Client: My target is YhcF, a GntR-family DNA-binding transcriptional regulator from Dermacoccaceae: MFIPQRNAAVAGENAKVFTIDRESAQPTYEQICDQVAEGVRAGDFVVGSKLPTVRGLAADLRIAPGTVAKAYTELERSGLIVTRGRAGTFICAGQDTAAEELERAARELVVRVRRWNPARADVLAVVEQALKQDGIN

My starting binder is this nanobody: QVQLVESGGGLVQPGGSLRLSCAASRSISDFYLVGWYRQAPGKERESVASHIGFDPPVYADSVKGRFTISRDNAKNTVYLQMNSLKPEDTAVYYCTTEDYDDEEQSWGQGTQVTVSS

Predicted complex (target, then binder):
């Protein structure tokens, strides 16, 4: 139990920006992360864009604050956002960072699996299957 | 599992100051929310201050401008600086944390603060 940061009357403003599919198998915090990343990739969020507070977004989407905090933590670890104390939390990565994140993730995959000496074709096929499963073409 | 131990309570005159400390048995960076609640005799427990790392701290109206929550991750300690204390601040003060995943709140045993002439 904690002190509310917003009245219920302002609920829904950030829901126009973010869409939560409660029936999805994808965890809610990942849906938030994906939508911020998509906004950066598409140019909808530029460097310096301010994100809502955790409490405010949680209230607007009617989800637990811990879920939003988990999403913000993952976004910060990925280098897409930065916290500037009382000034708030901001987008710090542009469209170029999305390409850099793809390269970094690919390198991490290779590091994780190289010990098992997988065939190149097998690695590519598994990645391609994962992309199709998540609807990435 | 986290154990929280509050300290720093005591008897103080109106207008005085106290700093409460809450020592955690593991890293407080593991928790998205840290906070302080209080319960006065005959009253329900109420939130006093809370802090989510990405947000500004939030305070009860009755303590705004007088109380400040902070944390020191290196010491695994949450603080409540209480200034300009009033008799109505007399209560047992409890430290709390909340985990990202299960939203389970952990609580300390409390520390008594008494503001009396």
């Amino acid at each position: 139990m904690f002190i509310p940061q917003r009245n219920a009357a302002v609920a829904g403003e950030n829901a126009k920006v973010f869409t939560i599919d409660r029936e999805s198998a994808q965890p809610t915090y990942e849906q938030i992360c994906d939508q911020v990343a998509e906004g950066v990739r598409a140019g909808d969020f530029v460097v310096g864009s301010k994100l809502p507070t955790v409490r405010g977004l949680a209230a607007d989407l009617r989800i637990a604050p811990g879920t939003v905090a988990k999403a913000y933590t993952e976004l910060e670890r990925s280098g897409l956002i930065v916290t500037r104390g009382r000034a708030g939390t901001f987008i710090c990565a542009g469209q170029d960072t999305a390409a850099e994140e793809l390269e970094r993730a690919a390198r991490e995959l290779v590091v994780r699996v190289r010990r098992w000496n997988p065939a190149r074709a097998d690695v590519l096929a598994v990645v391609e299957q994962a992309l199709k499963q998540d609807g990435i073409n | 599992q986290v154990q929280l131990v509050e300290s720093g309570g005591g008897l103080v005159q109106p207008g005085g100051s106290l700093r409460l400390s809450c020592a955690a048995s593991r890293s407080i960076s593991d928790f998205y929310l840290v906070g302080w609640y209080r319960q006065a005799p005959g009253k329900e427990r109420e939130s006093v201050a809370s802090h989510i790392g990405f947000d500004p701290p939030v305070y009860a109206d009755s303590v705004k401008g007088r109380f400040t929550i902070s944390r020191d991750n290196a010491k695994n300690t949450v603080y409540l600086q209480m200034n300009s204390l009033k008799p109505e601040d007399t209560a047992v003060y409890y430290c709390t944390t909340e985990d990202y995943d299960d939203e389970e709140q952990s609580w300390g045993q409390g520390t008594q603060v008494t503001v009396s002439s």

How does it sit?

Consultant: The structures and outcomes here all come from computational prediction, not from an assay. Numbering is sequential along each chain, with no antibody scheme.

In CDR2, S50, I52, D55 and V58 gather around target T53, V54 and R55, while F54 lies against target V54, Y72 and T73. In CDR1, Y32 covers target P65, G66 and A69. In CDR3, Y100 rests on the same helix, and D101 forms a salt bridge with target K70.

Client: Take I52->V + D55->A. I52 touches target V54 and R55, and D55 hydrogen-bonds to their backbone. My colleague expects poorer binding. Do you agree?

Consultant: Yes, predicted binding is far poorer, with no reliable pose. Trimming the hydrophobic contact and removing the hydrogen-bonding carboxylate may both contribute. The starting design remains the parent, the best design so far.

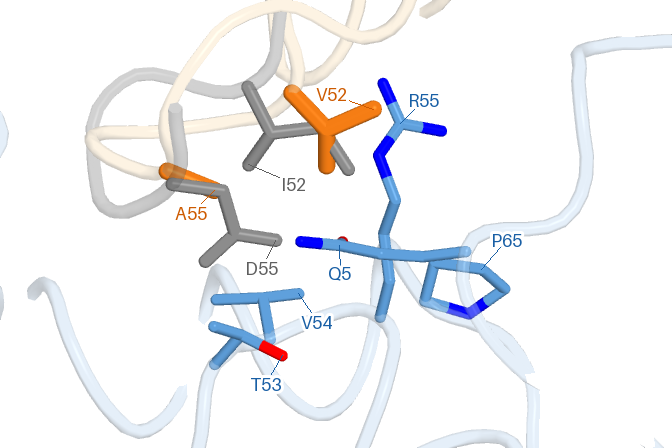
I52->V + D55->A laid onto the parent's pose near target T53, V54 and R55, with old side chains gray, new ones orange and target residues blue. The close-ups each come from a single predicted structure, whose polar contacts are dashed; only those that persist from model to model count as bonds in the text.

Client: Would you expect F54->I + Y100->F to help? F54 sits by target V54, Y72 and T73, while Y100 touches target A69 and K70 and hydrogen-bonds to T73.

Consultant: No, it should greatly hinder engagement, and no convincing complex emerges. Branched isoleucine may be a poor substitute for a flat ring, but this candidate cannot separate the two mutations.

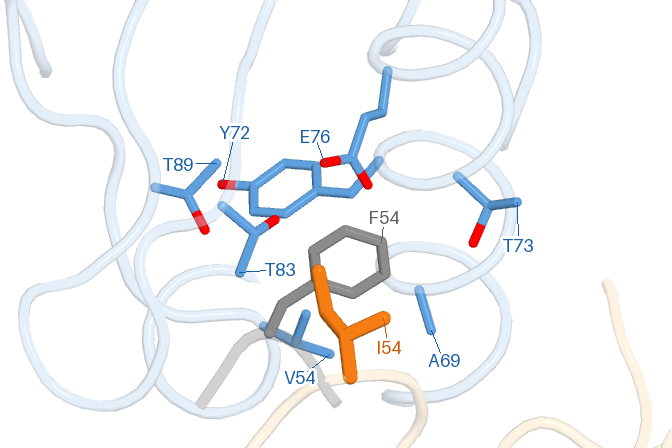
F54->I beside target V54, Y72 and T73.

Client: In Y32->R + F54->W + Y59->F, Y32 covers target P65, G66 and A69, F54 meets target Y72, and Y59 has no lasting contact. True or false: predicted binding weakens.

Consultant: True, and sharply. The binder's placement becomes uncertain, so contacts offer no explanation. Tryptophan might be too bulky, or arginine might suit the small, uncharged helix residues poorly.

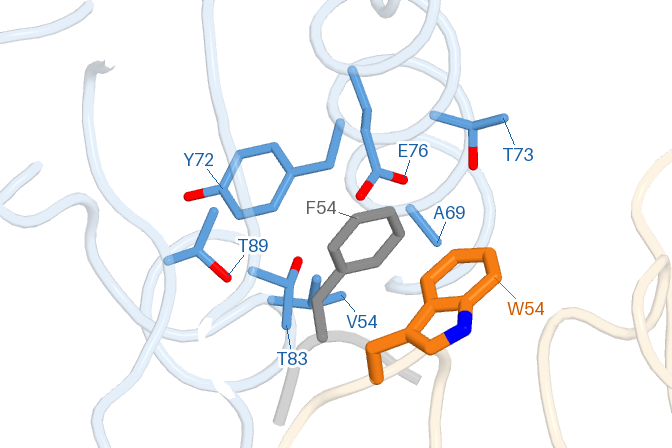
F54->W laid onto the parent's pose, near target V54, Y72 and E76.

Client: F54->H + V58->K changes the ring beside target Y72 and the valine against target R55. Is my colleague right to expect weaker binding?

Consultant: No, predicted binding is comparable, so the parent stays. H54 packs against target V54, Y72 and E76 and adds hydrogen bonds to T73 and T83. Binder K58 only grazes target R55. A gain from histidine could be offset by lysine, or both could be neutral.

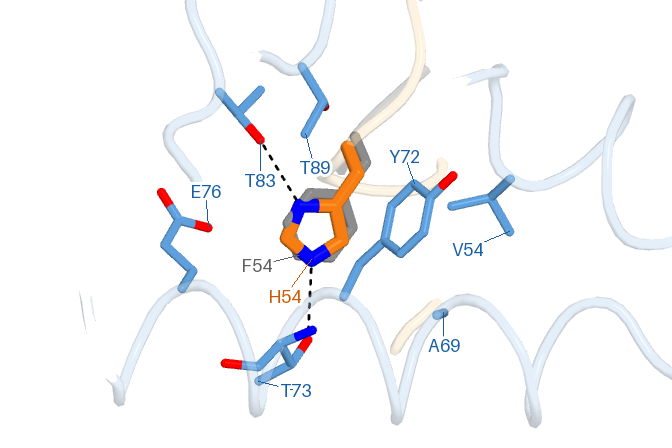
F54->H among target Y72, T73, E76 and T83.

Client: Should G53->V + Y100->F improve engagement? G53 just brushes target T83, and Y100 lies on target A69 and K70, bonding to T73.

Consultant: Yes, it is predicted to help greatly, and this candidate becomes the parent. F100 keeps the packing without the hydrogen bond, and V53 lightly touches target V54 and A69. Those contacts hardly explain the gain, though valine may stiffen the loop. Since Y100->F is compatible with a good interface here, F54->I looks the likelier cause of the earlier loss.

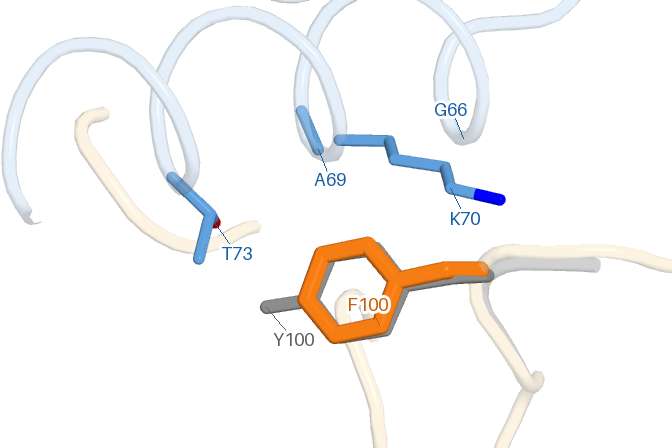
Y100->F beside target A69, K70 and T73.

Client: F54->S + F100->L replaces one ring against target V54, Y72, T73 and E76 and another against target A69 and K70. True or false: modelled binding drops.

Consultant: True, by a wide margin, and no dependable pose remains. Serine is much smaller and leucine lacks a flat face, so packing probably suffers at one or both sites.

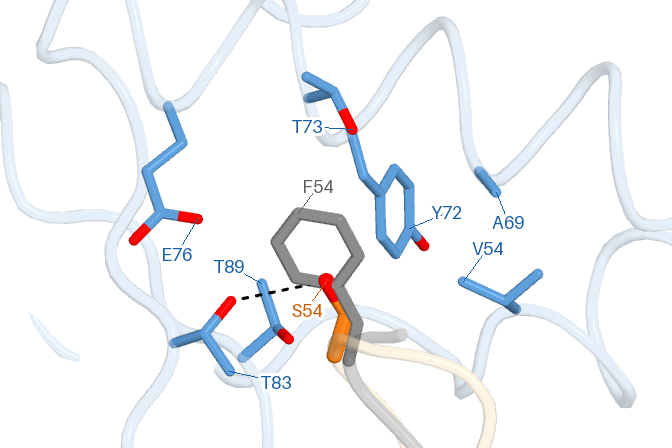
F54->S near target V54, Y72, T73 and E76.

Client: Consider S50->D + F54->H + V58->K. In this parent, S50 and V58 only skim target R55, and F54 still meets target Y72. My colleague predicts poorer binding. What is your opinion?

Consultant: Predicted binding is actually stronger, and all three mutations pass into the new parent. D50 forms a salt bridge with target R55, and H54 again bonds to target T73 and T83. K58 lies against target R55 despite their like charges. The other two mutations were neutral together on the earlier parent, so the salt bridge is the likeliest source of the gain.

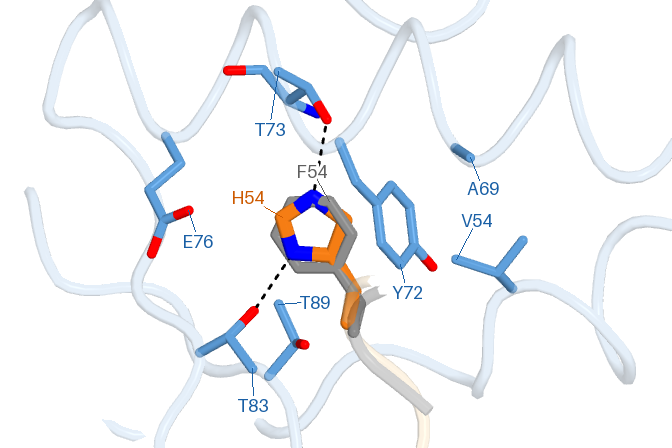
F54->H with target T73, T83 and T89.

Client: Would you expect Y32->D + F100->M to help? Between them, these rings cover target P65, G66, A69 and K70.

Consultant: No, it should hinder engagement severely. D32 loses target P65, while M100 leaves target A69 and touches G66, T67 and K70. This helix face probably prefers broad rings, and covering it with a carboxylate may be costly.

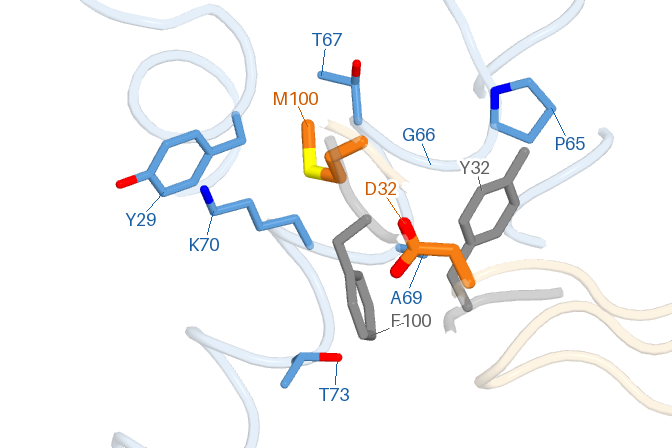
Y32->D + F100->M along target P65, G66, T67, A69 and K70.

Client: In Y32->E + V53->L + H54->R, Y32 covers target P65, G66 and A69, V53 brushes target V54, A69 and T73, and H54 bonds to target T73, T83 and T89. True or false: expected binding falls.

Consultant: True, it falls steeply. R54 gains a salt bridge with target E76 but loses the backbone bond to T89. E32 retains only target A69, and L53 makes no stable contact, although F100 now reaches target T73. The lost contacts plausibly outweigh the new ones.

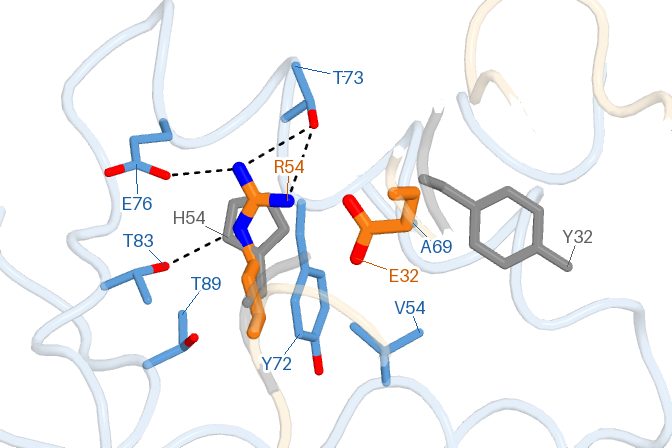
Y32->E + H54->R with target A69, T73, E76 and T83.

Client: How about I28->L + H54->G + K58->V? I28 has no regular contact, H54 sits among target Y72, T73 and T83, and K58 meets target R55. Is binding poorer, as my colleague suspects?

Consultant: Yes, it is predicted to be much poorer. L28 still has no steady partner and V58 still meets target R55, but G54 only skims target T83 and T89. Losing the ring and loosening the loop probably does most of the harm.

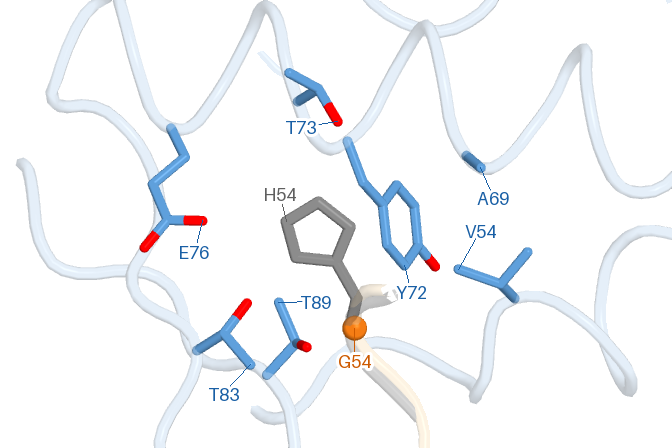
H54->G near target Y72, T83 and T89.

Client: Might I52->T + K58->Q aid engagement? Both residues lean on target R55, and I52 also on target V54.

Consultant: No, it should hinder it. T52 keeps target V54 and swaps packing against R55 for a hydrogen bond, while Q58 scarcely reaches that arginine. Nonpolar contact there may be worth more than a new polar bond and relief from charge repulsion.

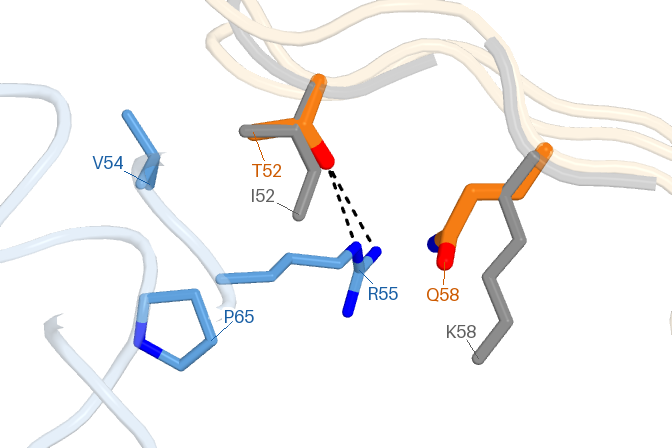
I52->T + K58->Q beside target V54, R55 and P65.

Client: D55->N + D101->Q alters the aspartate holding the backbone of target V54 and R55, and the one paired with target K70. True or false: this makes a weaker binder in the model.

Consultant: True, predicted binding is far weaker. N55 keeps the bond to target V54 but loses R55, Q101 lets go of target K70, and H54 no longer packs against target V54. Neutral amides seem unable to replace the charge at one or both positions.

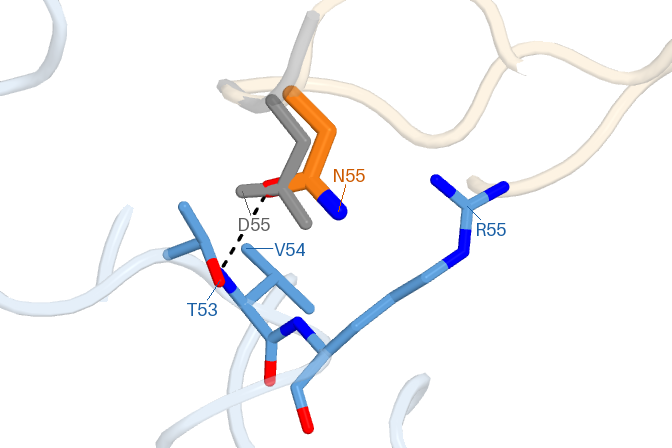
D55->N at target T53, V54 and R55.

Client: With H54->I + D102->F, we change the histidine bonded to target T73 and T83, and an aspartate that touches target A64 and bonds to the G66 backbone. My colleague anticipates weaker binding. Do you?

Consultant: Yes, computed binding is much weaker. I54 touches target V54, Y72 and T89 but makes no hydrogen bonds, and F102 finds no lasting contact. Either loss could matter, though this is the second poor candidate with isoleucine at binder position 54.

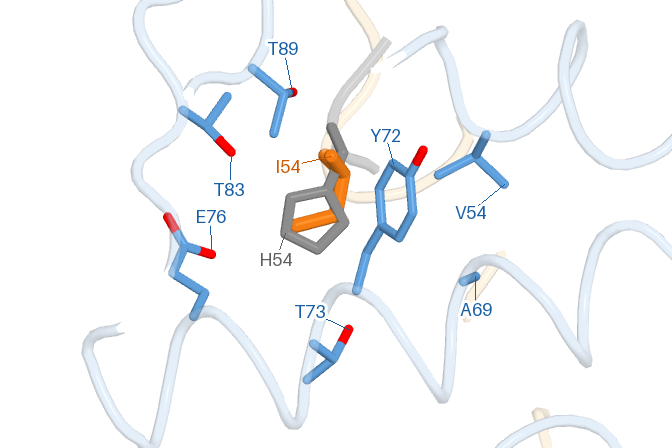
H54->I among target V54, Y72 and T89.

Client: Would you expect Y32->M + K58->T + F100->R to help? The two rings span target P65, G66, A69 and K70, and K58 rests on target R55.

Consultant: No, engagement should suffer badly. M32 trades target P65 for K70, T58 hardly meets target R55, and R100 has no stable contact. Binder I52 picks up target P65, while H54 loses target V54. Arginine may be repelled by target K70, compounding the loss of aromatic packing.

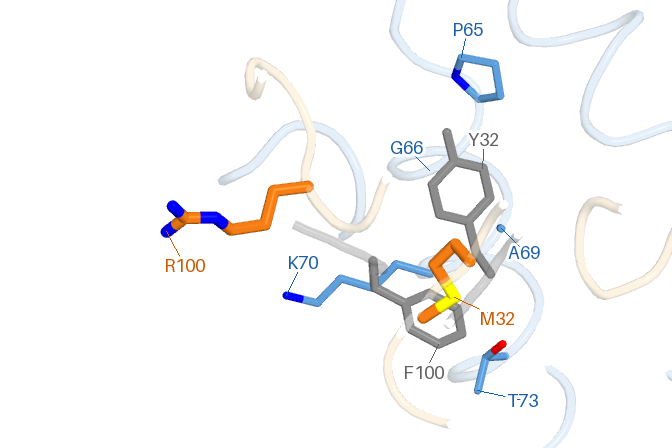
Y32->M + F100->R by target P65, G66, A69 and K70.

Client: In D50->G + V53->I + D101->I, the aspartates pair with target R55 and K70, and V53 grazes target V54, A69 and T73. True or false: predicted binding weakens.

Consultant: True, it weakens. Both salt bridges vanish and the pose shifts, while I53 keeps the same light contacts. The missing charge pairs are the probable cause.

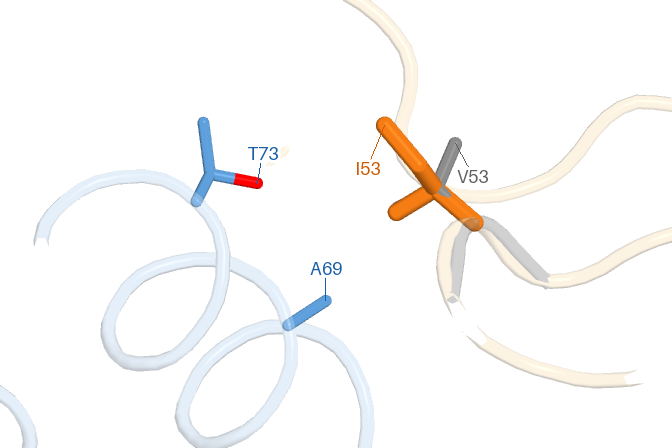
V53->I near target A69 and T73.

Client: Which design comes out best overall?

Consultant: The one carrying S50->D + G53->V + F54->H + V58->K + Y100->F, which has a confidently modelled interface and is predicted to bind far better than the start: QVQLVESGGGLVQPGGSLRLSCAASRSISDFYLVGWYRQAPGKERESVADHIVHDPPKYADSVKGRFTISRDNAKNTVYLQMNSLKPEDTAVYYCTTEDFDDEEQSWGQGTQVTVSS

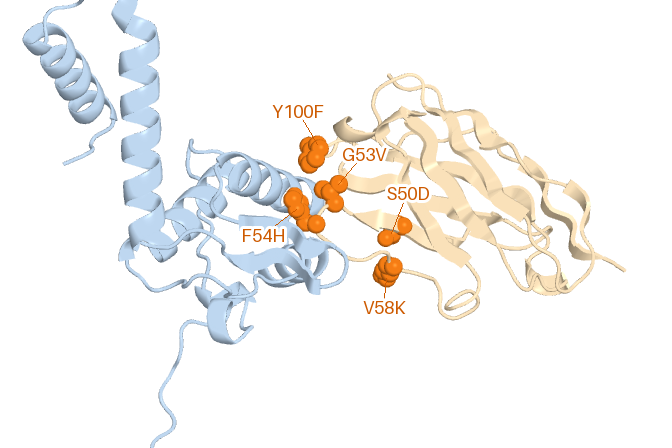
The final complex, with the target pale blue, the binder pale orange and side chains that differ from the start as orange spheres.

Client: So what does this target want from a binder?

Consultant: The mutations come in groups, so preferences at single positions are inferences. The predictions favor aspartates at binder positions 50 and 101 to pair with target R55 and K70, and at 55 and 102 to hold the target's backbone. They favor aromatic rings at binder 32 and 100 over the helix from target P65 to K70, and a hydrophobic I52 against target V54 and R55.

Binder position 54 does best with a modest flat ring, phenylalanine or histidine, beside target V54, Y72 and T73. Binder V53 arrives with F100 in the largest gain, whereas K58 shows no clear benefit of its own.

The predictions argue against neutralizing those aspartates, putting charged or flexible chains at binder 32 and 100, or making 54 tiny, branched or oversized. A new hydrogen bond or salt bridge does not appear to make up for lost packing.